The target is the bacterial 30S ribosomal protein S23.

Target sequence: MYTDFTQMPVWKKGMDIAVDVFFISNSLPRKEDYALTSQIRRSAESISANISEGFGRAETKDKTMFYKFSRGYETKNHLIYGNLVRYFELEKTQIIIAQIERLIHELNKIIKTLESNLPPTSHP

Starting binder sequence: MKLTLRDLLEYAIKEGGYSTKEALSLVFEIVETSKDADEAYERLKKALGEAFPEEFKKVLEEYERRRKQ

Backbone model:
């Protein structure tokens, strides 16, 4: 078990996704400053932020809630949209989307483990 | 190996005492609103402390170069 959330591979991947989104959004037109640019960056930053929050929570229900929030579906949607309207290079978006999909897979494994480890409702 | 922006973000958390959300907000805002890498470095040094490694200047220079593309 990790002693610090910065050791978690999913946290590191979330940080890498946030950095990649920051760079890919640099070239968006200024009309998007308070639309797609802000939306995609905020959603990508929330991935690792929610992972670190989930790590720090004592209650399993709270942990699973934050890990579910960190799966990056909103960021994936923004990348797909930006690709469809030709704001992004397809190859760059596919790489980031692939990293998000791997993150979702690993987070779902963590969530399943947490839910399977819940204590019995009857205690001696 | 060369330091990355992720390494800078980790430094802000581990040595600067920022949360993940705070580190992302601080670092991205400073690199976006600074006129050059030297200004960004000095602003980060003020926020993160005098021990902030000078090696991170190269990371900020890389961002400045990529931003102008």
């Amino acid at each position: 078990m990790y002693t610090d959330f910065t050791q978690m591979p999913v946290w590191k991947k979330g940080m890498d996704i946030a950095v990649d989104v920051f760079f890919i959004s640099n070239s968006l037109p200024r009309k998007e400053d308070y639309a797609l640019t802000s939306q995609i960056r905020r959603s990508a930053e929330s991935i690792s932020a929610n992972i670190s929050e989930g790590f720090g929570r004592a209650e399993t229900k709270d942990k699973t809630m934050f890990y579910k929030f960190s799966r990056g579906y909103e960021t994936k949607n923004h990348l797909i949209y930006g690709n469809l309207v030709r704001y992004f290079e397809l190859e760059k978006t596919q790489i980031i989307i692939a990293q998000i999909e791997r993150l979702i897979h690993e987070l779902n494994k963590i969530i399943k483990t947490l839910e399977s480890n819940l204590p019995p409702t009857s205690h001696p | 190996m060369k330091l990355t922006l992720r390494d800078l973000l980790e430094y802000a958390i581990k040595e600067g005492g920022y949360s993940t959300k705070e580190a992302l907000s601080l670092v991205f805002e400073i690199v976006e609103t600074s006129k050059d890498a030297d200004e960004a470095y000095e602003r980060l040094k003020k926020a993160l402390g005098e021990a902030f490694p000078e090696e991170f200047k190269k990371v900020l220079e890389e961002y400045e170069r990529r931003r102008k593309q």

All structures and outcomes here were computed, and none was confirmed by experiment.

The first candidate, with the binder edits L5F/T20P, ranked far lower than the starting design. L5 had lain against target V19 and F23, while T20 had hydrogen-bonded to target W11 and S52 and touched S48 and A49. No reliable pose emerged. Proline has no hydroxyl for those bonds and can strain a helix, though the bulkier phenylalanine may also have interfered.

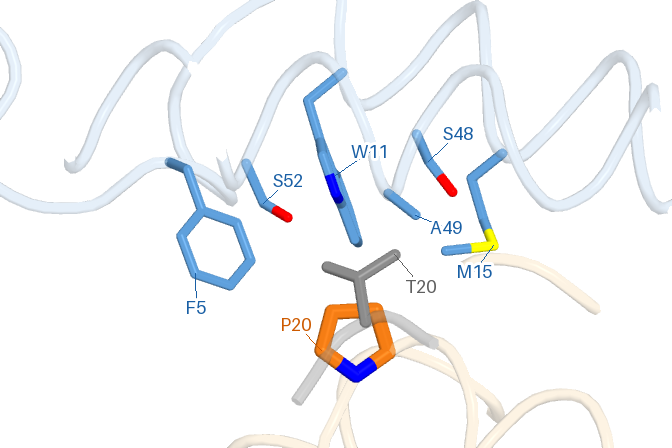
T20P near target W11, S48, A49 and S52, with the old side chain gray, the new one orange and target residues blue. The close-ups each come from a single predicted structure, whose polar contacts are dashed; a bond that most other predictions lack is treated as absent in the text.

The next candidate, L24V/F28Y, also ranked far lower, and its placement was uncertain. On the binder's second helix, L24 had met target M15 and E45, and F28 had covered target V19, F22 and E45. Valine shortens the reach and tyrosine brings a hydroxyl to a largely oily patch, so either could have spoiled the fit.

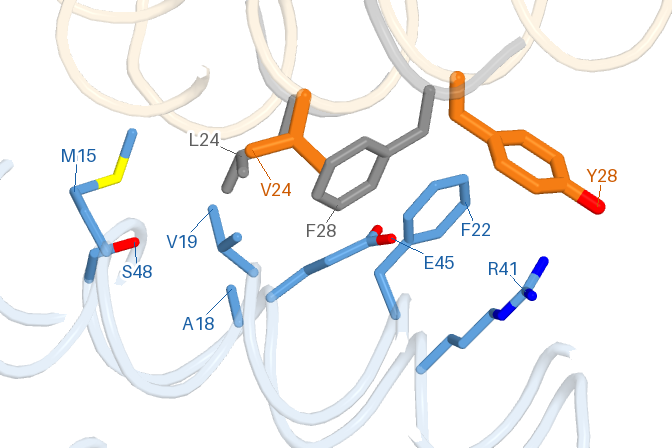
L24V/F28Y laid onto the earlier pose, near target M15, V19, F22 and E45.

L9E/Y63R was expected to hurt greatly. Binder L9 had rested on target M15, and Y63, in the fourth helix, on target F22 and F23. The candidate could not be placed with confidence, plausibly because both edits put charges against nonpolar side chains.

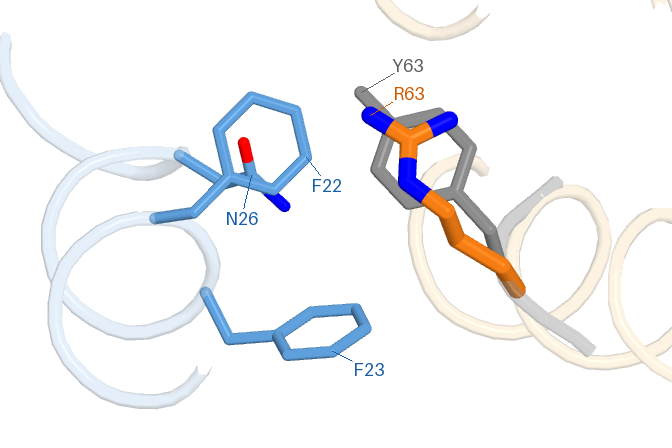
Y63R laid onto the earlier pose, beside target F22, F23 and N26.

With K14D/K21R, the design ranked lower. Binder K14 had touched target T6, whereas D14 sat near the similarly charged target D4. K21 had only grazed target A49, but R21 settled against it and hydrogen-bonded to target S46. Binder L5 also lost target F23. Repulsion between the aspartates may have outweighed what the arginine added.

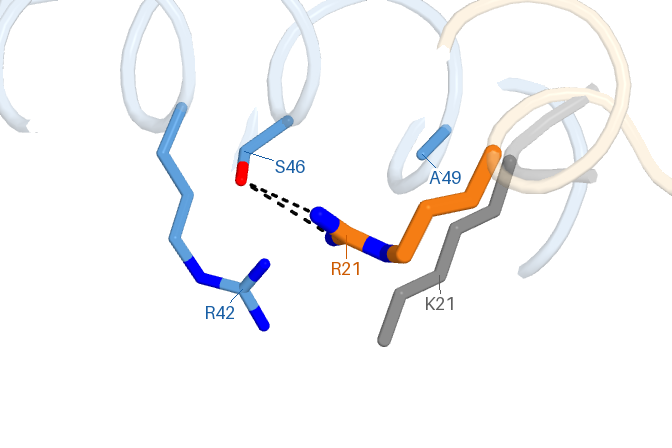
K21R near target R42, S46 and A49.

T20W/R67Q ranked far lower and gave no dependable pose. Binder R67 had only brushed target N26, so suspicion fell more on position 20. Tryptophan was probably too large for the spot where threonine had bonded to target W11 and S52, although the edits were not tested apart.

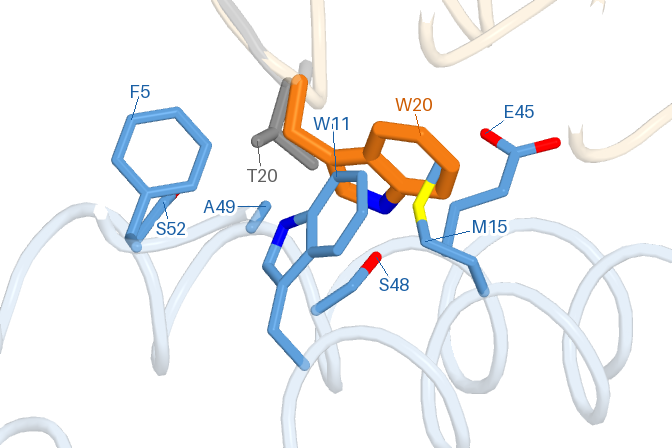
T20W laid onto the earlier pose, among target W11, M15, S48, A49 and S52.

For T20S/L24K, the ranking again fell sharply, with the binder's position unresolved. Serine kept the hydroxyl of T20 but lacked its methyl group, and lysine brought a charge to where L24 had lain on target M15. Target E45 was nearby, but any attraction to it evidently did not rescue the pair.

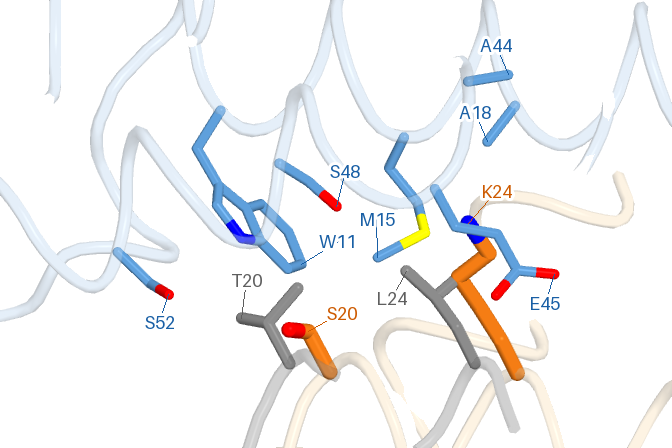
T20S/L24K near target W11, M15, E45 and S52.

L5K/R6H was expected to hurt. Binder K5 kept target V19 and exchanged F23 for a salt bridge to D16. R6 had touched target M15 and formed its own salt bridge to D16, while H6 hydrogen-bonded to D16 and leaned on target K12 instead of M15. Elsewhere, binder Y63 lost target F22. New contacts, including a salt bridge from binder K14 to target D4, apparently did not compensate.

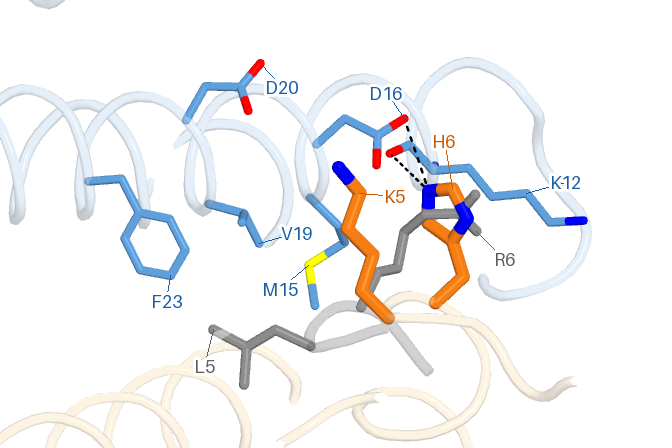
L5K/R6H near target K12, M15, D16, V19 and F23.

K2P/I13V ranked higher and became the best design so far. Binder position 2, in a loop, had no lasting contact with the target before or after, and V13 touched target F5 and W11 just as I13 had. The contacts therefore did not explain the gain. Proline might have stiffened the loop, or the smaller valine might have fitted more comfortably.

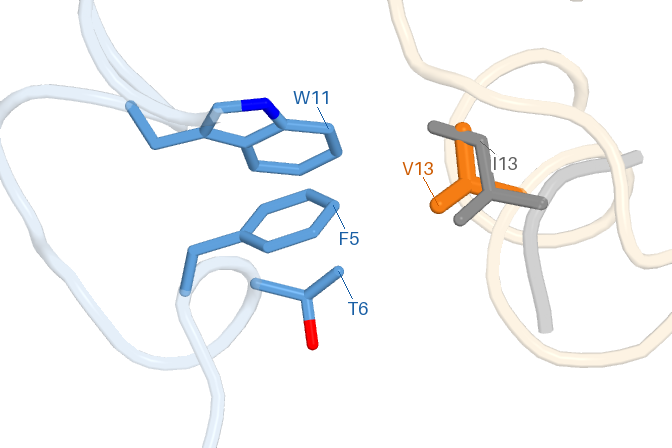
I13V against target F5, T6 and W11.

On this new background, L9G/F28L ranked far lower, without a trustworthy pose. Glycine removed the side chain that had met target M15 and probably loosened the binder's first helix. Leucine, though hydrophobic, offered less surface than F28 had spread across target A18, V19, F22 and E45.

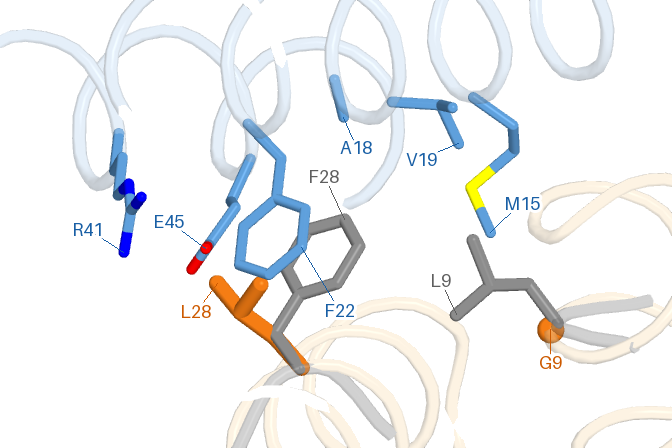
L9G/F28L laid onto the earlier pose, near target M15, A18, V19 and F22.

A large drop in rank followed L5Q/R6Y. Binder Q5 held target V19 but lost F23. Y6 touched only target K12, giving up the arginine's contact with M15 and its salt bridge to D16, and binder Y63 lost target F22. Binder R66 gained a salt bridge to target D20 and R67 a backbone hydrogen bond to target N26, but the losses seemed to matter more.

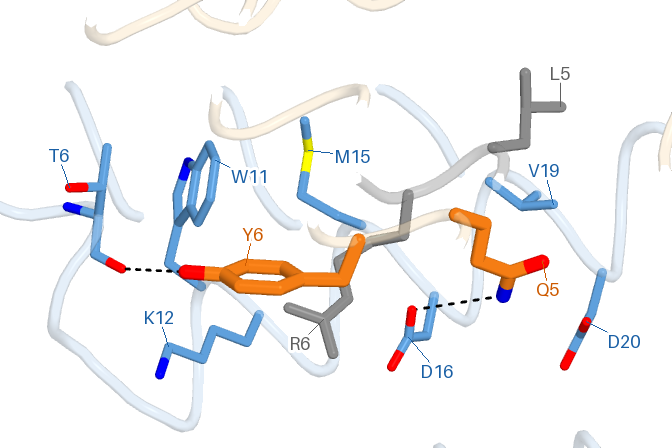
L5Q/R6Y near target K12, M15, D16 and V19.

T4S/R6E was expected to hurt badly, and no clear arrangement of the complex was found. Binder T4, a loop residue, had made no regular contact with the target. The charge reversal was the likelier cause, since glutamate would repel target D16, with which R6 had paired.

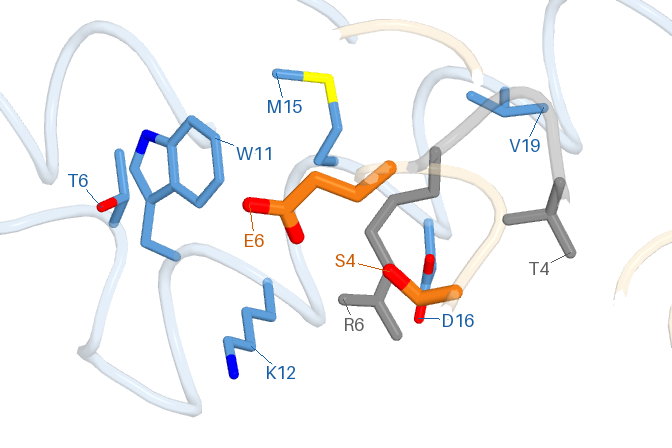
T4S/R6E near target K12, M15 and D16.

K14R/F28K ranked far lower, with no settled pose. Arginine preserved the charge of binder K14, which had touched target T6. Lysine at 28 was the more drastic change, putting a flexible, charged chain where a ring had covered target A18, V19 and F22.

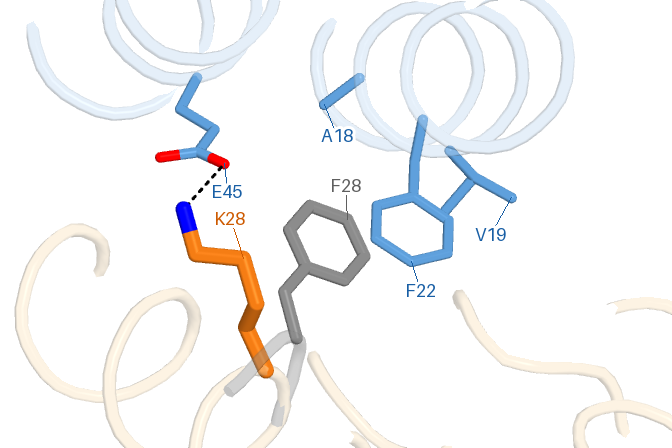
F28K near target A18, V19, F22 and E45.

The candidate L5R/E10D likewise ranked far lower and could not be positioned reliably. Arginine brought charge to the site where binder L5 had met target V19 and F23. Aspartate kept the charge of binder E10 but may have been too short to reach target W11, and it suits helices less well.

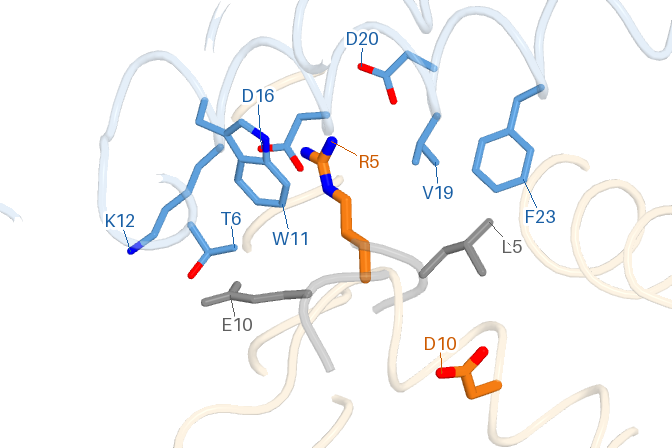
L5R/E10D near target W11, V19 and F23.

F28S/E32R was expected to hurt substantially, leaving the pose in doubt. Serine removed the binder's ring from target A18, V19 and F22. Binder E32 had touched target F22 and formed a salt bridge with R41, which an arginine would be expected to repel. Either change could have accounted for the fall.

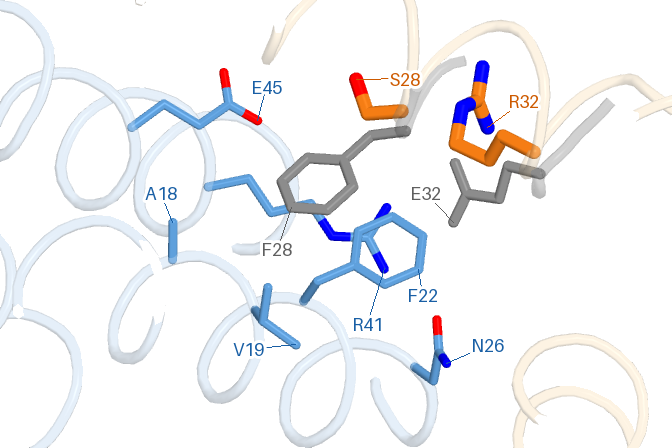
F28S/E32R near target V19, F22, R41 and E45.

L5M/K21R ranked higher, and both edits were carried into the best design so far. Binder M5 kept target V19 but not F23. R21 turned the lysine's glancing touch on target A49 into firmer contact and hydrogen-bonded to target S46, while binder V13 gained target T6. Arginine's longer reach offered a plausible explanation, but it had made the same contacts in the lower-ranking K14D/K21R, and neither edit was tested alone.

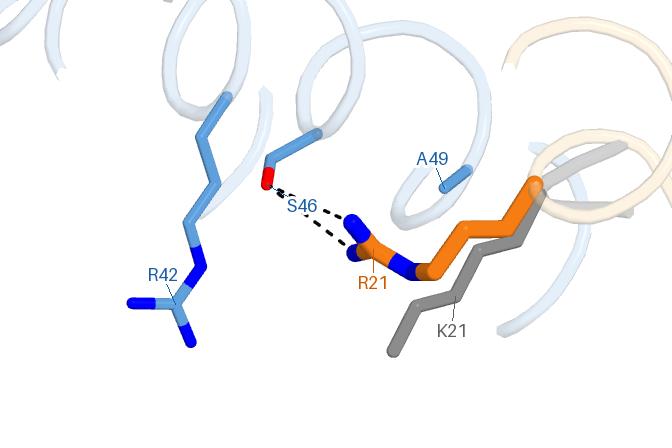
K21R beside target R42, S46 and A49.

R21W/F28R ranked far lower than that design. Binder W21 spread over target R42, E45, S46 and A49 but lacked the hydrogen bond to S46. R28 kept target F22 and formed a salt bridge with E45, yet lost A18 and V19. The new contacts seemed a poor substitute for the hydrogen bond and the nonpolar packing.

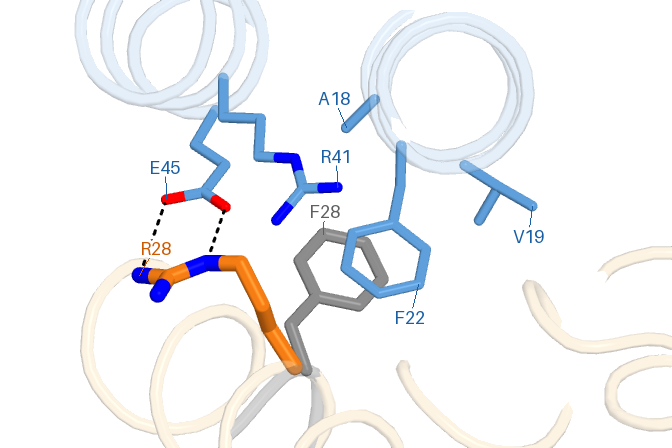
F28R near target A18, V19, F22 and E45.

With L9F/F28Y, the ranking dropped steeply and no credible pose remained. Phenylalanine may have crowded target M15, where binder L9 had fitted. Tyrosine at 28 had now appeared in two poor candidates, suggesting that its hydroxyl was unwelcome near target A18, V19 and F22, though another edit accompanied it each time.

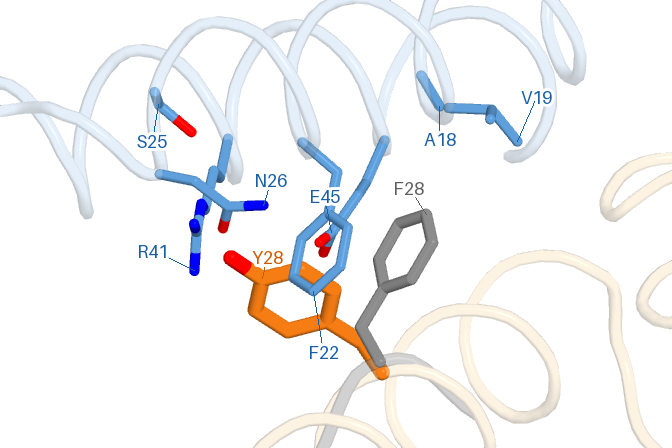
F28Y laid onto the earlier pose, near target A18, V19, F22 and E45.

R6E/R21D was expected to hurt greatly, and its placement was unreliable. Binder R6 had paired with target D16, and R21 had reached target S46 and A49. Glutamate would oppose D16, while the short aspartate probably could not reach S46 and added negative charge near target E45.

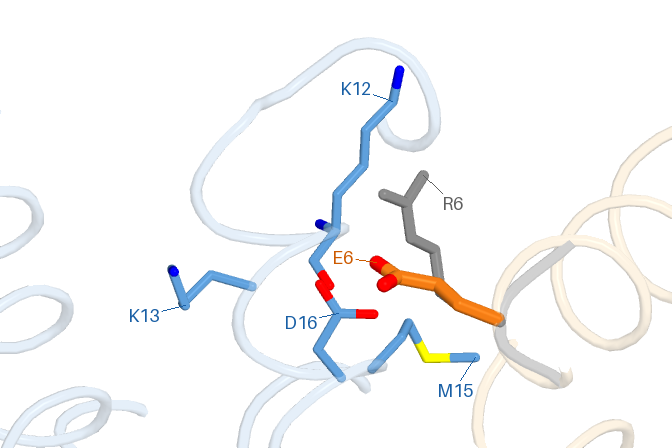
R6E near target K12, M15 and D16.

R6H/K14V ranked lower. Binder H6 still touched target K12, M15 and D16, but a hydrogen bond replaced the salt bridge to D16. V14 touched target T6 as the lysine had, while binder E10 lost target W11 and V13 lost T6. The weaker charge pairing and these losses along the first helix could both have contributed.

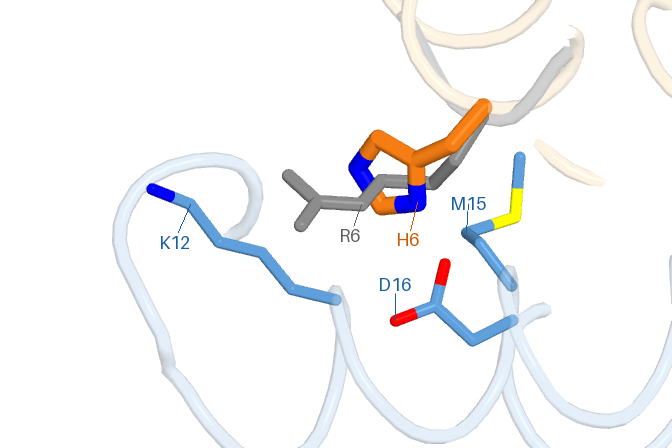
R6H beside target K12, M15 and D16.

The best design overall carried K2P/L5M/I13V/K21R. It ranked far higher than the start, and its interface was predicted with confidence.

Final binder sequence: MPLTMRDLLEYAVKEGGYSTREALSLVFEIVETSKDADEAYERLKKALGEAFPEEFKKVLEEYERRRKQ

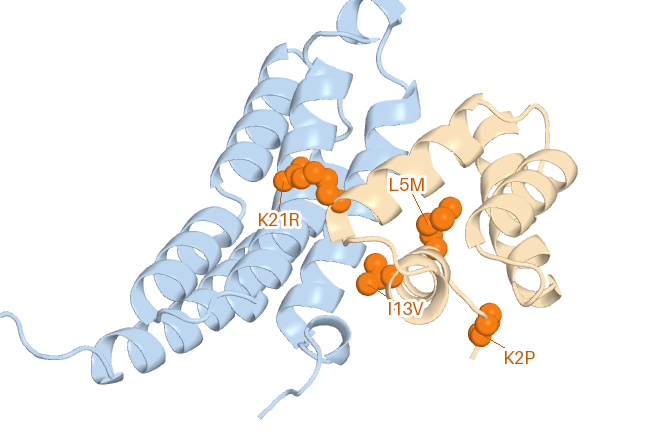
The whole final complex, with the target pale blue, the binder pale orange and the side chains that differ from the start as orange spheres.

The predictions favored a binder that covered the target's helical face with well-fitted nonpolar side chains. Binder F28 lay over target A18, V19 and F22, and every candidate that replaced it ranked far lower. Leucines at binder 9 and 24 met target M15, methionine at 5 met V19, and valine at 13 met F5, T6 and W11. Binder V31, Y63 and R66 covered target F22 and F23, while E10 and K14 rested on target W11 and T6.

Around this packing, the predictions favored specific polar partners: arginine at binder 6 for target D16, threonine at 20 for W11 and S52, arginine at 21 for S46, and glutamate at 32 for R41. They disfavored acids at binder 6, 14 and 21, a positive charge at 32, charged or strongly polar side chains at 5, 9, 24, 28 and 63, and changes of size or shape at 9, 20, 24 and 28. Because edits always came in pairs, each preference remained an inference, best supported at positions 6, 20 and 28, where several different replacements all ranked lower.